# Fitting a minibinder to an acidic face of a Leptospira DUF4259 protein

An acidic protein surface poses an awkward chemical problem. Its carboxylates are comfortable in water, so a binder that covers them must replace that water with suitable partners while also fitting the nonpolar groups in between. Our target, a DUF4259 domain-containing protein from Leptospira noguchii, offers such a mixture, and the binder is a helical miniprotein of 82 residues.

Target sequence: MGAWGYKALESDEGLDVICFLEREYSDTNEFNLSKVIESMKGELLGNDIDEIDFLYDNTVIALSELYFEFKDCGALNIEGLKHIKNFTVDQESLQWIHKRLQSIKNNEPGKDGIREIVDIWKESNLWKKRENHINELIEIIK

Starting binder: RRRRFRRYRAARRQFSGLFERLVAELAADPDREDEVLEEILEELDRYIRENVDDPDRDDLAEYMTPWARRRLRLNAAHLRRQ

Modelled complex:
Amino acid sequence: MGAWGYKALESDEGLDVICFLEREYSDTNEFNLSKVIESMKGELLGNDIDEIDFLYDNTVIALSELYFEFKDCGALNIEGLKHIKNFTVDQESLQWIHKRLQSIKNNEPGKDGIREIVDIWKESNLWKKRENHINELIEIIK
Amino acid sequence: RRRRFRRYRAARRQFSGLFERLVAELAADPDREDEVLEEILEELDRYIRENVDDPDRDDLAEYMTPWARRRLRLNAAHLRRQ
Repeated sequence: MGAWGYKALESDEGLDVICFLEREYSDTNEFNLSKVIESMKGELLGNDIDEIDFLYDNTVIALSELYFEFKDCGALNIEGLKHIKNFTVDQESLQWIHKRLQSIKNNEPGKDGIREIVDIWKESNLWKKRENHINELIEIIK
Repeated sequence: RRRRFRRYRAARRQFSGLFERLVAELAADPDREDEVLEEILEELDRYIRENVDDPDRDDLAEYMTPWARRRLRLNAAHLRRQ
């Protein structure tokens, strides 16, 4: 995994999320969370959105980080996303994200009996920062 | 579905170890950011020529060159915040 920080956005997979959004949402000025999730199915999320996978877990954390930044700052501080002026959410999508973050925190296994993102993070000296970060996101995503 | 996106991720992962080595040089000497970028882009060009078939080379370069540039600038900014 190529990463330079503890946040999901501070990784190659985080750049995948950023680049996807810049490309697919260049002509709009708002994110709608349920539509963003739908647009990512089969690429950054599984066709079954409950499928556990390293890429899909990282995507959910990255979306949480973007929503938190927008709530906190009123804008996204990412060059190709500065044009986004509204980030609307729905209860079902927030609950889905919240449940997924809890699943990651609890190290709930995928089909192969492991959760790859947790295994990778536990091998890093940044594990405590990543754990604290996930907890913070869980408190914000209600 | 975006099959090109998944293929580019796989190629990027194969290149990633070299990128991490060159970025580590930047950590030791942050003033070399532009020089390190030139080295990364030269190595990316070499990687594509050596490992990718002709029909796909331009397409992969068009995708990976902006990625490499952007990742370096983000890594450099992150290093400066430490």

All structures and binding effects here are computed, not measured.

At the start, the binder's first helix lies against target Glu13, Asp16, Glu43 and Leu44. Its third helix meets target Trp4, Glu10, Leu15 and Glu22, and both reach target Asp12. A script chooses the substitutions, always in the binder, and each variant is compared with the incumbent, the best design so far.

## Arg70→Glu

Should Arg70→Glu bind the target worse than the incumbent?

Result: Yes, it is predicted to bind far worse. Binder Arg70 packs against target Leu15 and forms a salt bridge with Glu22. Glutamate reverses the charge, probably turning attraction into repulsion, and the variant has no reliable placement on the target. The starting design stays.

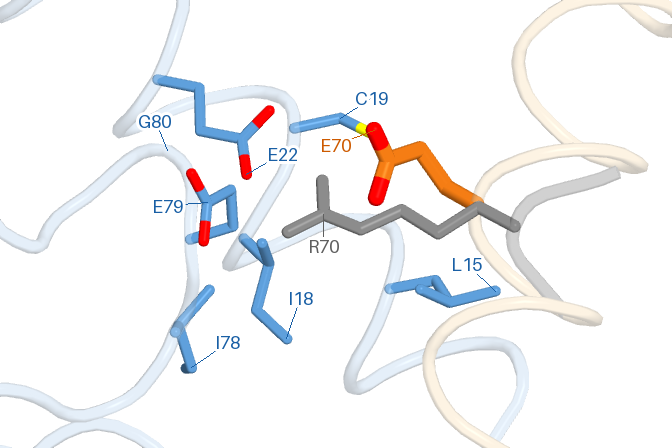
Arg70→Glu near target Leu15 and Glu22, with the old side chain gray, the new one orange and target residues blue. In every panel, a dashed line is a polar contact in that particular model; the text follows the consensus of the predictions, so the two can differ.

## Arg9→Met and Arg12→Lys

Should we expect Arg9→Met with Arg12→Lys to leave binding intact, or change it?

Result: Change it, much for the worse in the prediction. Binder Arg9 bridges to target Glu13 and Asp16, while binder Arg12 also pairs with Asp16. Methionine removes a charge, and lysine lacks arginine's broad hydrogen-bonding tip. Either could explain why no dependable pose emerges. The pair is dropped.

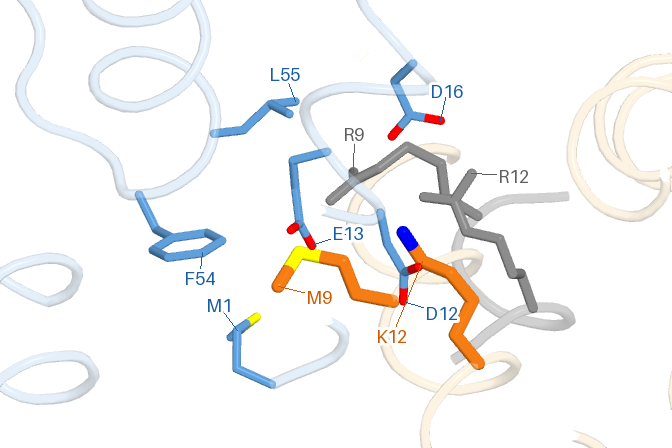
Arg9→Met and Arg12→Lys beside target Asp12, Glu13, Asp16 and Leu55.

## Arg6→Phe and Arg12→Ser

Is Arg6→Phe with Arg12→Ser likely to make the binder stickier?

Result: No, it is predicted to be less sticky. Binder Arg6 only grazes target Tyr56, whereas binder Arg12 rests on target Asp12 and pairs with Asp16. Short, neutral serine cannot supply that salt bridge, a plausible cause, though the phenylalanine may contribute. The pose becomes uncertain, and neither substitution is kept.

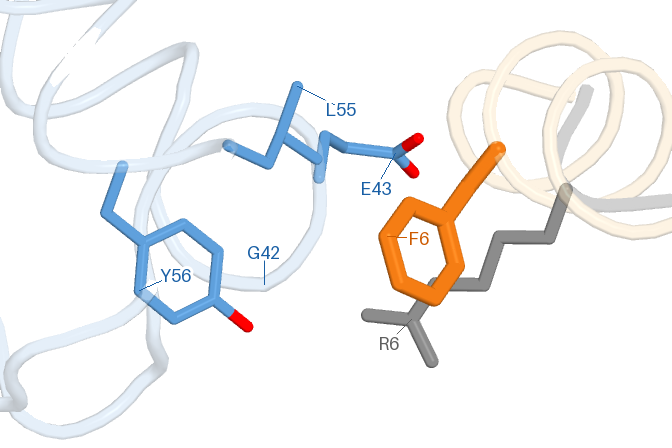
Arg6→Phe near target Glu43, Leu55 and Tyr56.

## Arg71→Ile and Asn75→Glu

Would Arg71→Ile with Asn75→Glu be expected to raise or lower binding?

Result: Lower it sharply, the prediction says. Binder Arg71 packs against target Gly2, Trp4 and Asp12 and forms a salt bridge with that aspartate; binder Asn75 also touches Trp4. The pair removes a positive charge and adds a negative one near an acidic surface, which may be why the docking is unresolved. The incumbent stands.

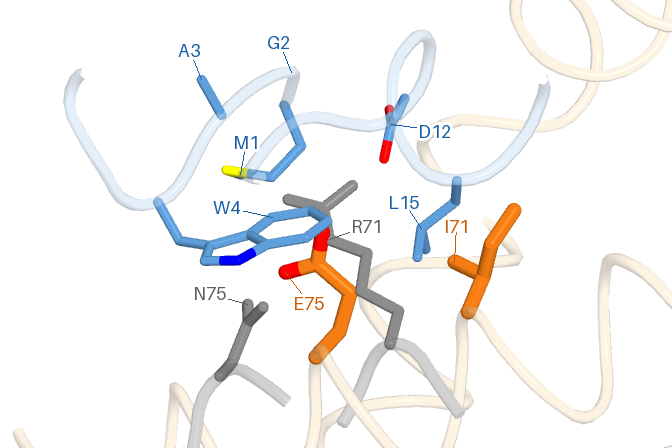
Arg71→Ile and Asn75→Glu around target Gly2, Trp4 and Asp12.

## Arg13→His and Asn75→Ile

Is the effect of Arg13→His with Asn75→Ile on affinity positive, negative or null?

Result: Negative, as computed. Binder Arg13 has no lasting target contact, and binder Asn75 leans on target Trp4. Isoleucine might fit that ring poorly, or the lost charge might matter at a distance. Without a trustworthy pose the contacts cannot decide, and both are discarded.

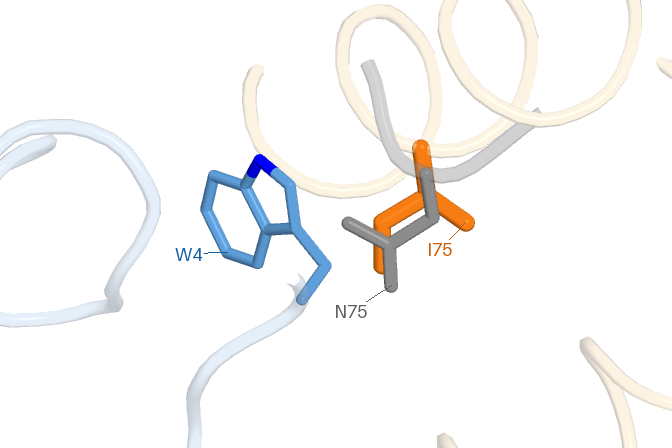
Asn75→Ile next to target Trp4.

## Arg71→Met

Is Arg71→Met bad news for binding?

Result: Yes, predicted binding suffers badly. Methionine keeps a long, flexible chain that could lie against target Trp4, but it cannot form a salt bridge with target Asp12. No convincing complex forms in the model. This lone substitution suggests that nonpolar packing is not enough here, and Arg71 stays.

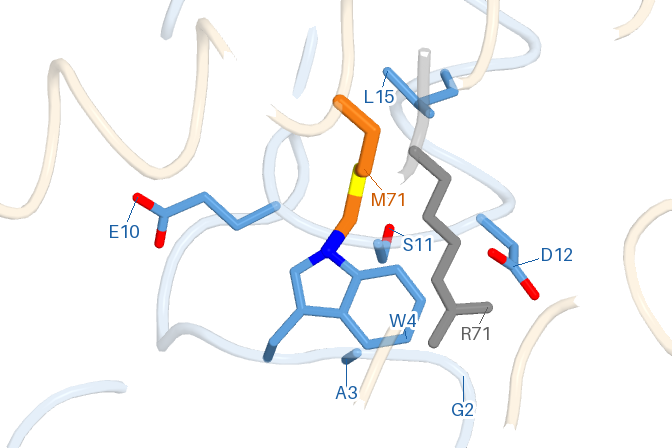
Arg71→Met among target Gly2, Trp4, Asp12 and Leu15.

## Phe5→Trp

Should Phe5→Trp bind worse than the incumbent?

Result: No, it is predicted to bind far better. Binder Phe5 packs against target Asp16, Glu43 and Leu44. Tryptophan keeps Asp16 and Leu44 and trades Glu43 for Cys19 and Phe20, so the larger ring seems to cover this partly nonpolar patch more fully.

The pose also shifts. Binder Tyr8 gains a hydrogen bond to target Arg23, and binder Arg12 a salt bridge to target Glu13. Against that, binder Arg4 comes close to the like-charged Arg23, and binder Arg71 and Leu74 lose some packing. This variant becomes the incumbent.

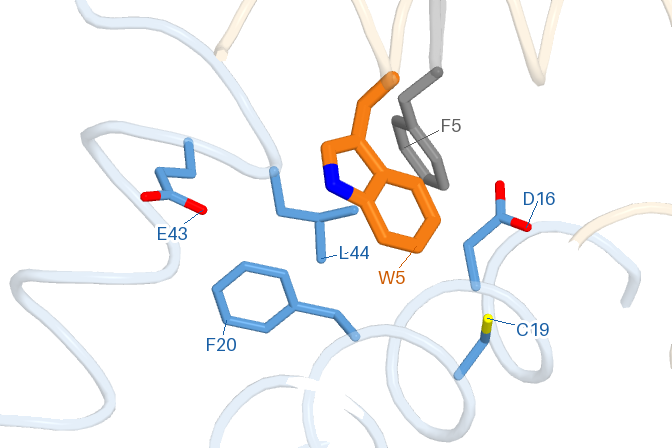
Phe5→Trp against target Asp16, Cys19, Phe20, Glu43 and Leu44.

## Arg70→His and Arg71→Leu

Do Arg70→His and Arg71→Leu leave binding intact?

Result: No, they are expected to weaken it greatly. These binder arginines pair with target Glu22 and Asp12, respectively. Histidine is shorter and mostly neutral, and leucine is uncharged, so both salt bridges are presumably forfeited. The placement is unreliable, and both arginines remain.

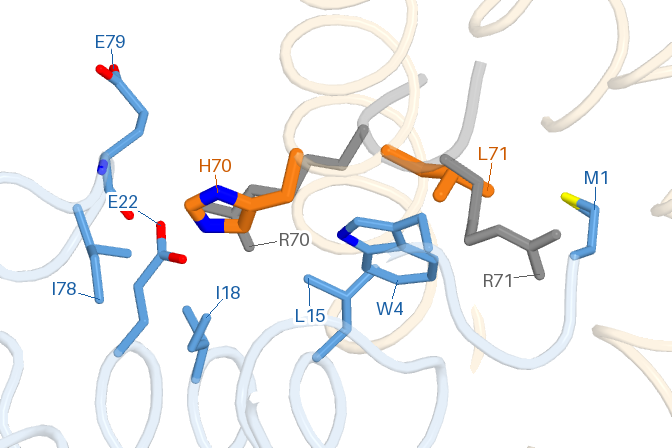
Arg70→His and Arg71→Leu near target Trp4, Leu15 and Glu22.

## Trp5→Ala and Leu74→Gln

Is Trp5→Ala with Leu74→Gln likely to be stickier?

Result: No, it is modelled as much less sticky, with no settled pose. Alanine strips away the ring covering target Cys19, Phe20 and Leu44, while glutamine replaces a leucine resting on target Trp4. Given the earlier gain from tryptophan, the missing ring is the likelier cause, but it is not isolated here. Neither is retained.

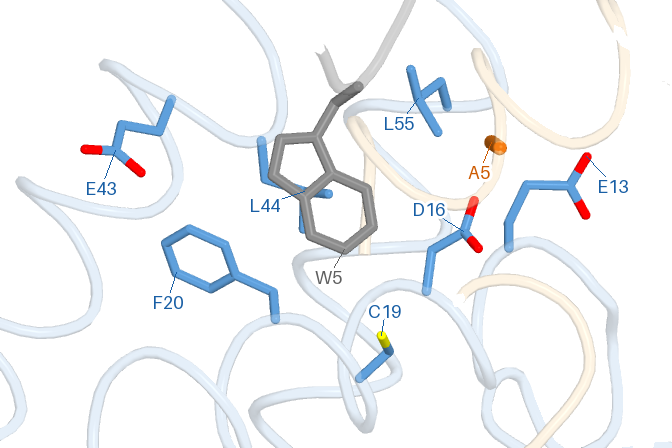
Trp5→Ala laid onto the earlier design's pose, near target Cys19, Phe20 and Leu44.

## Pro66→Leu and His78→Phe

Would Pro66→Leu with His78→Phe raise or lower binding?

Result: Raise it, according to the prediction. In the incumbent, neither binder residue holds a steady contact. Leu66 now brushes target Cys19 and Glu22, and Phe78 brushes target Trp4, while binder Arg70 and Arg71 lose their packing against target Leu15. Such light contacts hardly explain the gain, though replacing proline may steady the third helix. Both carry forward.

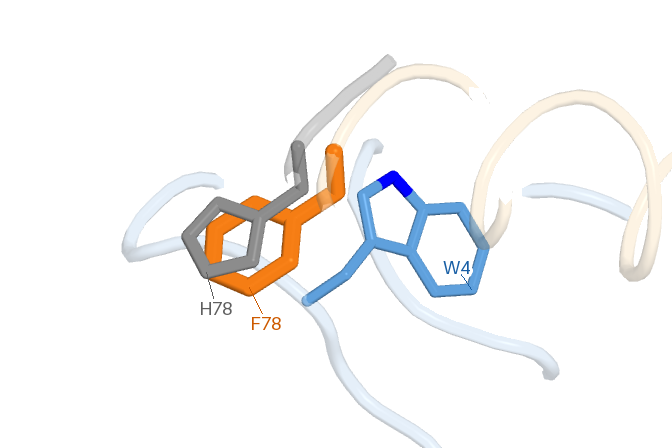
His78→Phe beside target Trp4.

## Arg1→Ser and Leu74→Ser

Is the effect of Arg1→Ser with Leu74→Ser positive, negative or null?

Result: Positive for predicted affinity. Binder Arg1 only skims target Glu43, whereas Ser1 makes a backbone hydrogen bond to it. Binder Ser74 keeps leucine's packing against target Trp4 and adds a hydrogen bond.

Elsewhere, binder Trp5 gains a hydrogen bond to Glu43, binder Tyr63 packs against target Cys19, and binder Arg70 regains target Leu15, though binder Tyr8 loses its packing on target Arg23. The new polar contacts plausibly help, and both serines join the incumbent.

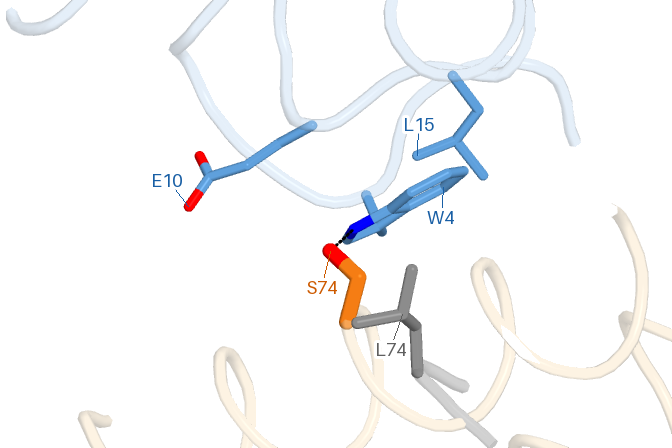
Leu74→Ser near target Trp4, Glu10 and Leu15.

## Arg12→Tyr and Gln82→His

Is Arg12→Tyr with Gln82→His bad news?

Result: Yes, computed binding falls steeply. Binder Arg12 now forms salt bridges with target Asp12, Glu13 and Asp16, while binder Gln82 scarcely reaches target Lys129. Tyrosine cannot balance that acidic cluster, making it the likelier reason that no credible pose is found. The incumbent is unchanged.

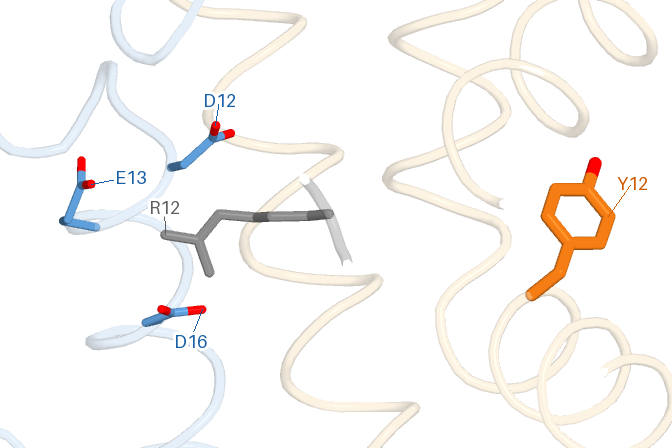
Arg12→Tyr laid onto the earlier design's pose, facing target Asp12, Glu13 and Asp16.

## Glu20→Ala and Tyr63→Pro

Should Glu20→Ala with Tyr63→Pro bind worse than the incumbent?

Result: Yes, far worse in the model. Binder position 20 makes no stable contact either way. Binder Tyr63 hydrogen-bonds to target Asp16 and packs on Cys19; proline instead touches target Arg23. Binder Tyr8 and Asp59 lose their bonds to Arg23, and binder Ser1 its bond to target Glu43. Proline may distort the helix as well as removing the tyrosine's contacts. The pair is set aside.

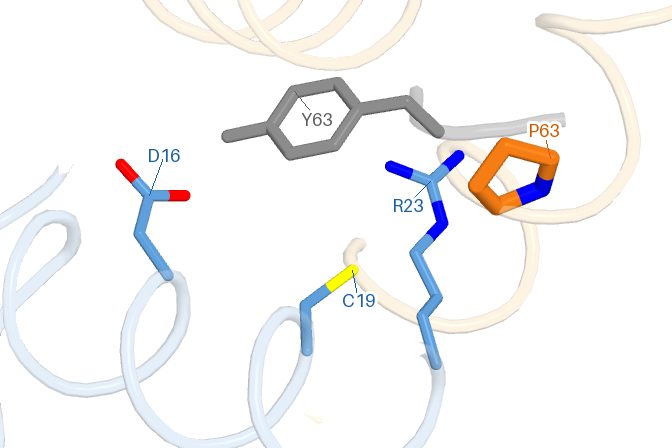
Tyr63→Pro near target Asp16, Cys19 and Arg23.

## Asp59→Ser

Should we expect Asp59→Ser to leave binding intact, or change it?

Result: Change it, with a large predicted loss. Binder Asp59 forms a salt bridge with target Arg23, a positive spot on this acidic face. Serine is shorter and neutral, and the pose is no longer well defined. The charge pair appears important, so Asp59 stays.

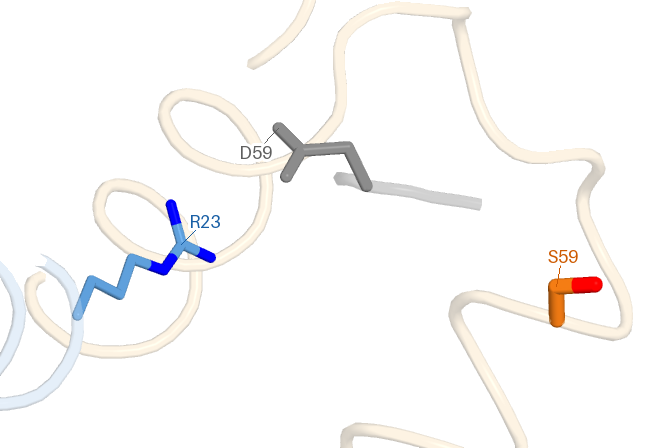
Asp59→Ser laid onto the earlier design's pose, opposite target Arg23.

## Glu25→Gln and Asn75→Gln

Is Glu25→Gln with Asn75→Gln likely to make the binder stickier?

Result: Yes, it is predicted to be stickier. Binder position 25 stays out of steady contact, and Gln75 packs against target Trp4 as asparagine does. Binder Arg2 gains packing on target Glu43 and Gly46, and binder Tyr63 on target Asp16. Shedding a negative charge may suit this target, but the local contacts do not single out a cause. Both are adopted.

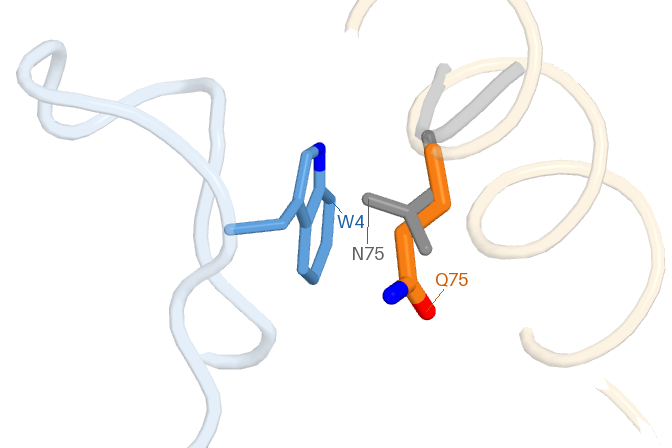
Asn75→Gln alongside target Trp4.

## Arg71→Tyr and Ser74→Phe

Would Arg71→Tyr with Ser74→Phe raise or lower binding?

Result: Lower it greatly, by prediction. Binder Tyr71 packs against target Met1, Trp4 and Leu15 but gives up the salt bridge to target Asp12. Binder Phe74 touches Trp4 without serine's hydrogen bond, and binder Arg2 loses target Gly42, Glu43 and Gly46. Added packing, including binder Leu66 on target Cys19 and Arg23, apparently cannot repay these losses. The incumbent holds.

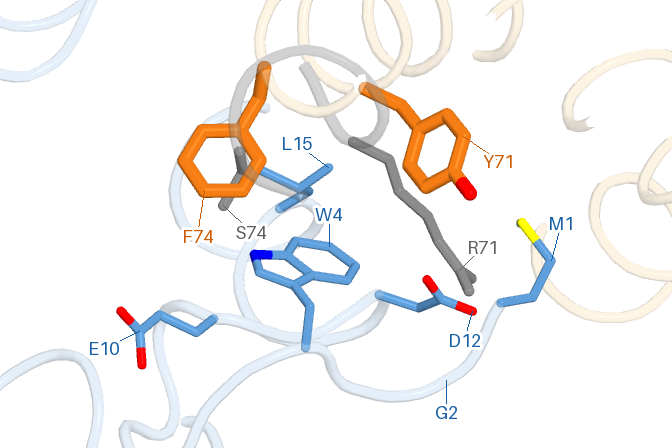
Arg71→Tyr and Ser74→Phe around target Met1, Trp4, Asp12 and Leu15.

## Asp59→Ser and Gln75→Ser

Is the effect of Asp59→Ser with Gln75→Ser positive, negative or null?

Result: Strongly negative, as computed, with no secure pose. The substitutions remove the charge paired with target Arg23 and shorten a side chain resting on target Trp4. Asp59→Ser alone already causes a large predicted loss, so this says little about position 75. Neither is kept.

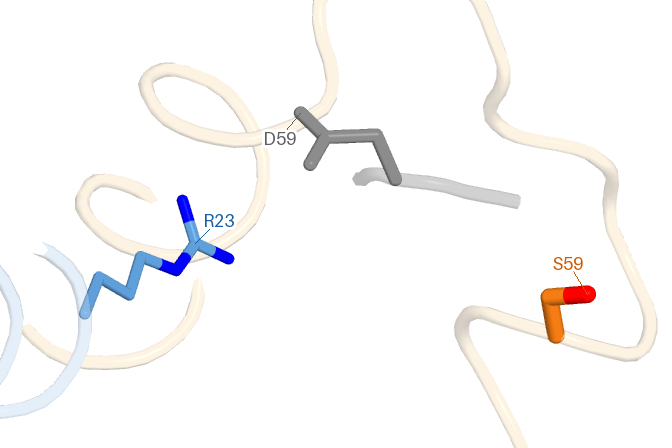
Asp59→Ser laid onto the earlier design's pose, with target Arg23.

## The best design

The overall best carries Arg1→Ser, Phe5→Trp, Glu25→Gln, Pro66→Leu, Leu74→Ser, Asn75→Gln and His78→Phe. It is predicted to bind far better than the starting design, with a confidently modelled interface.

Final binder: SRRRWRRYRAARRQFSGLFERLVAQLAADPDREDEVLEEILEELDRYIRENVDDPDRDDLAEYMTLWARRRLRSQAAFLRRQ

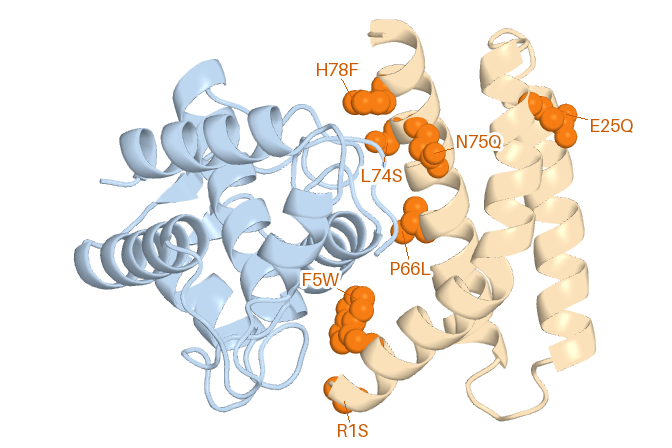
The final complex, with the target pale blue, the binder pale orange and side chains that differ from the start shown as orange spheres.

## What this target wants

The predictions favor charges matched place by place: binder Arg70 for target Glu22, binder Arg71 for target Asp12, and binder Asp59 for target Arg23. Single substitutions support each. Binder Arg12, facing target Asp12, Glu13 and Asp16, also looks worth keeping, although it is only ever changed alongside another residue.

They also favor a large aromatic at binder position 5, where tryptophan covers target Cys19, Phe20 and Leu44 and hydrogen-bonds to Glu43. Binder Tyr63 and Trp67 similarly combine packing with hydrogen bonds, to target Asp16 and Asp12 respectively. Around target Trp4, the favored set is a small polar Ser74, a neutral Gln75 and an aromatic Phe78, each introduced as half of a pair.

The changes to avoid, on these predictions, are reversing or neutralizing the matched charges, trading their salt bridges for nonpolar bulk and, less certainly, shrinking Trp5 or putting proline at position 63.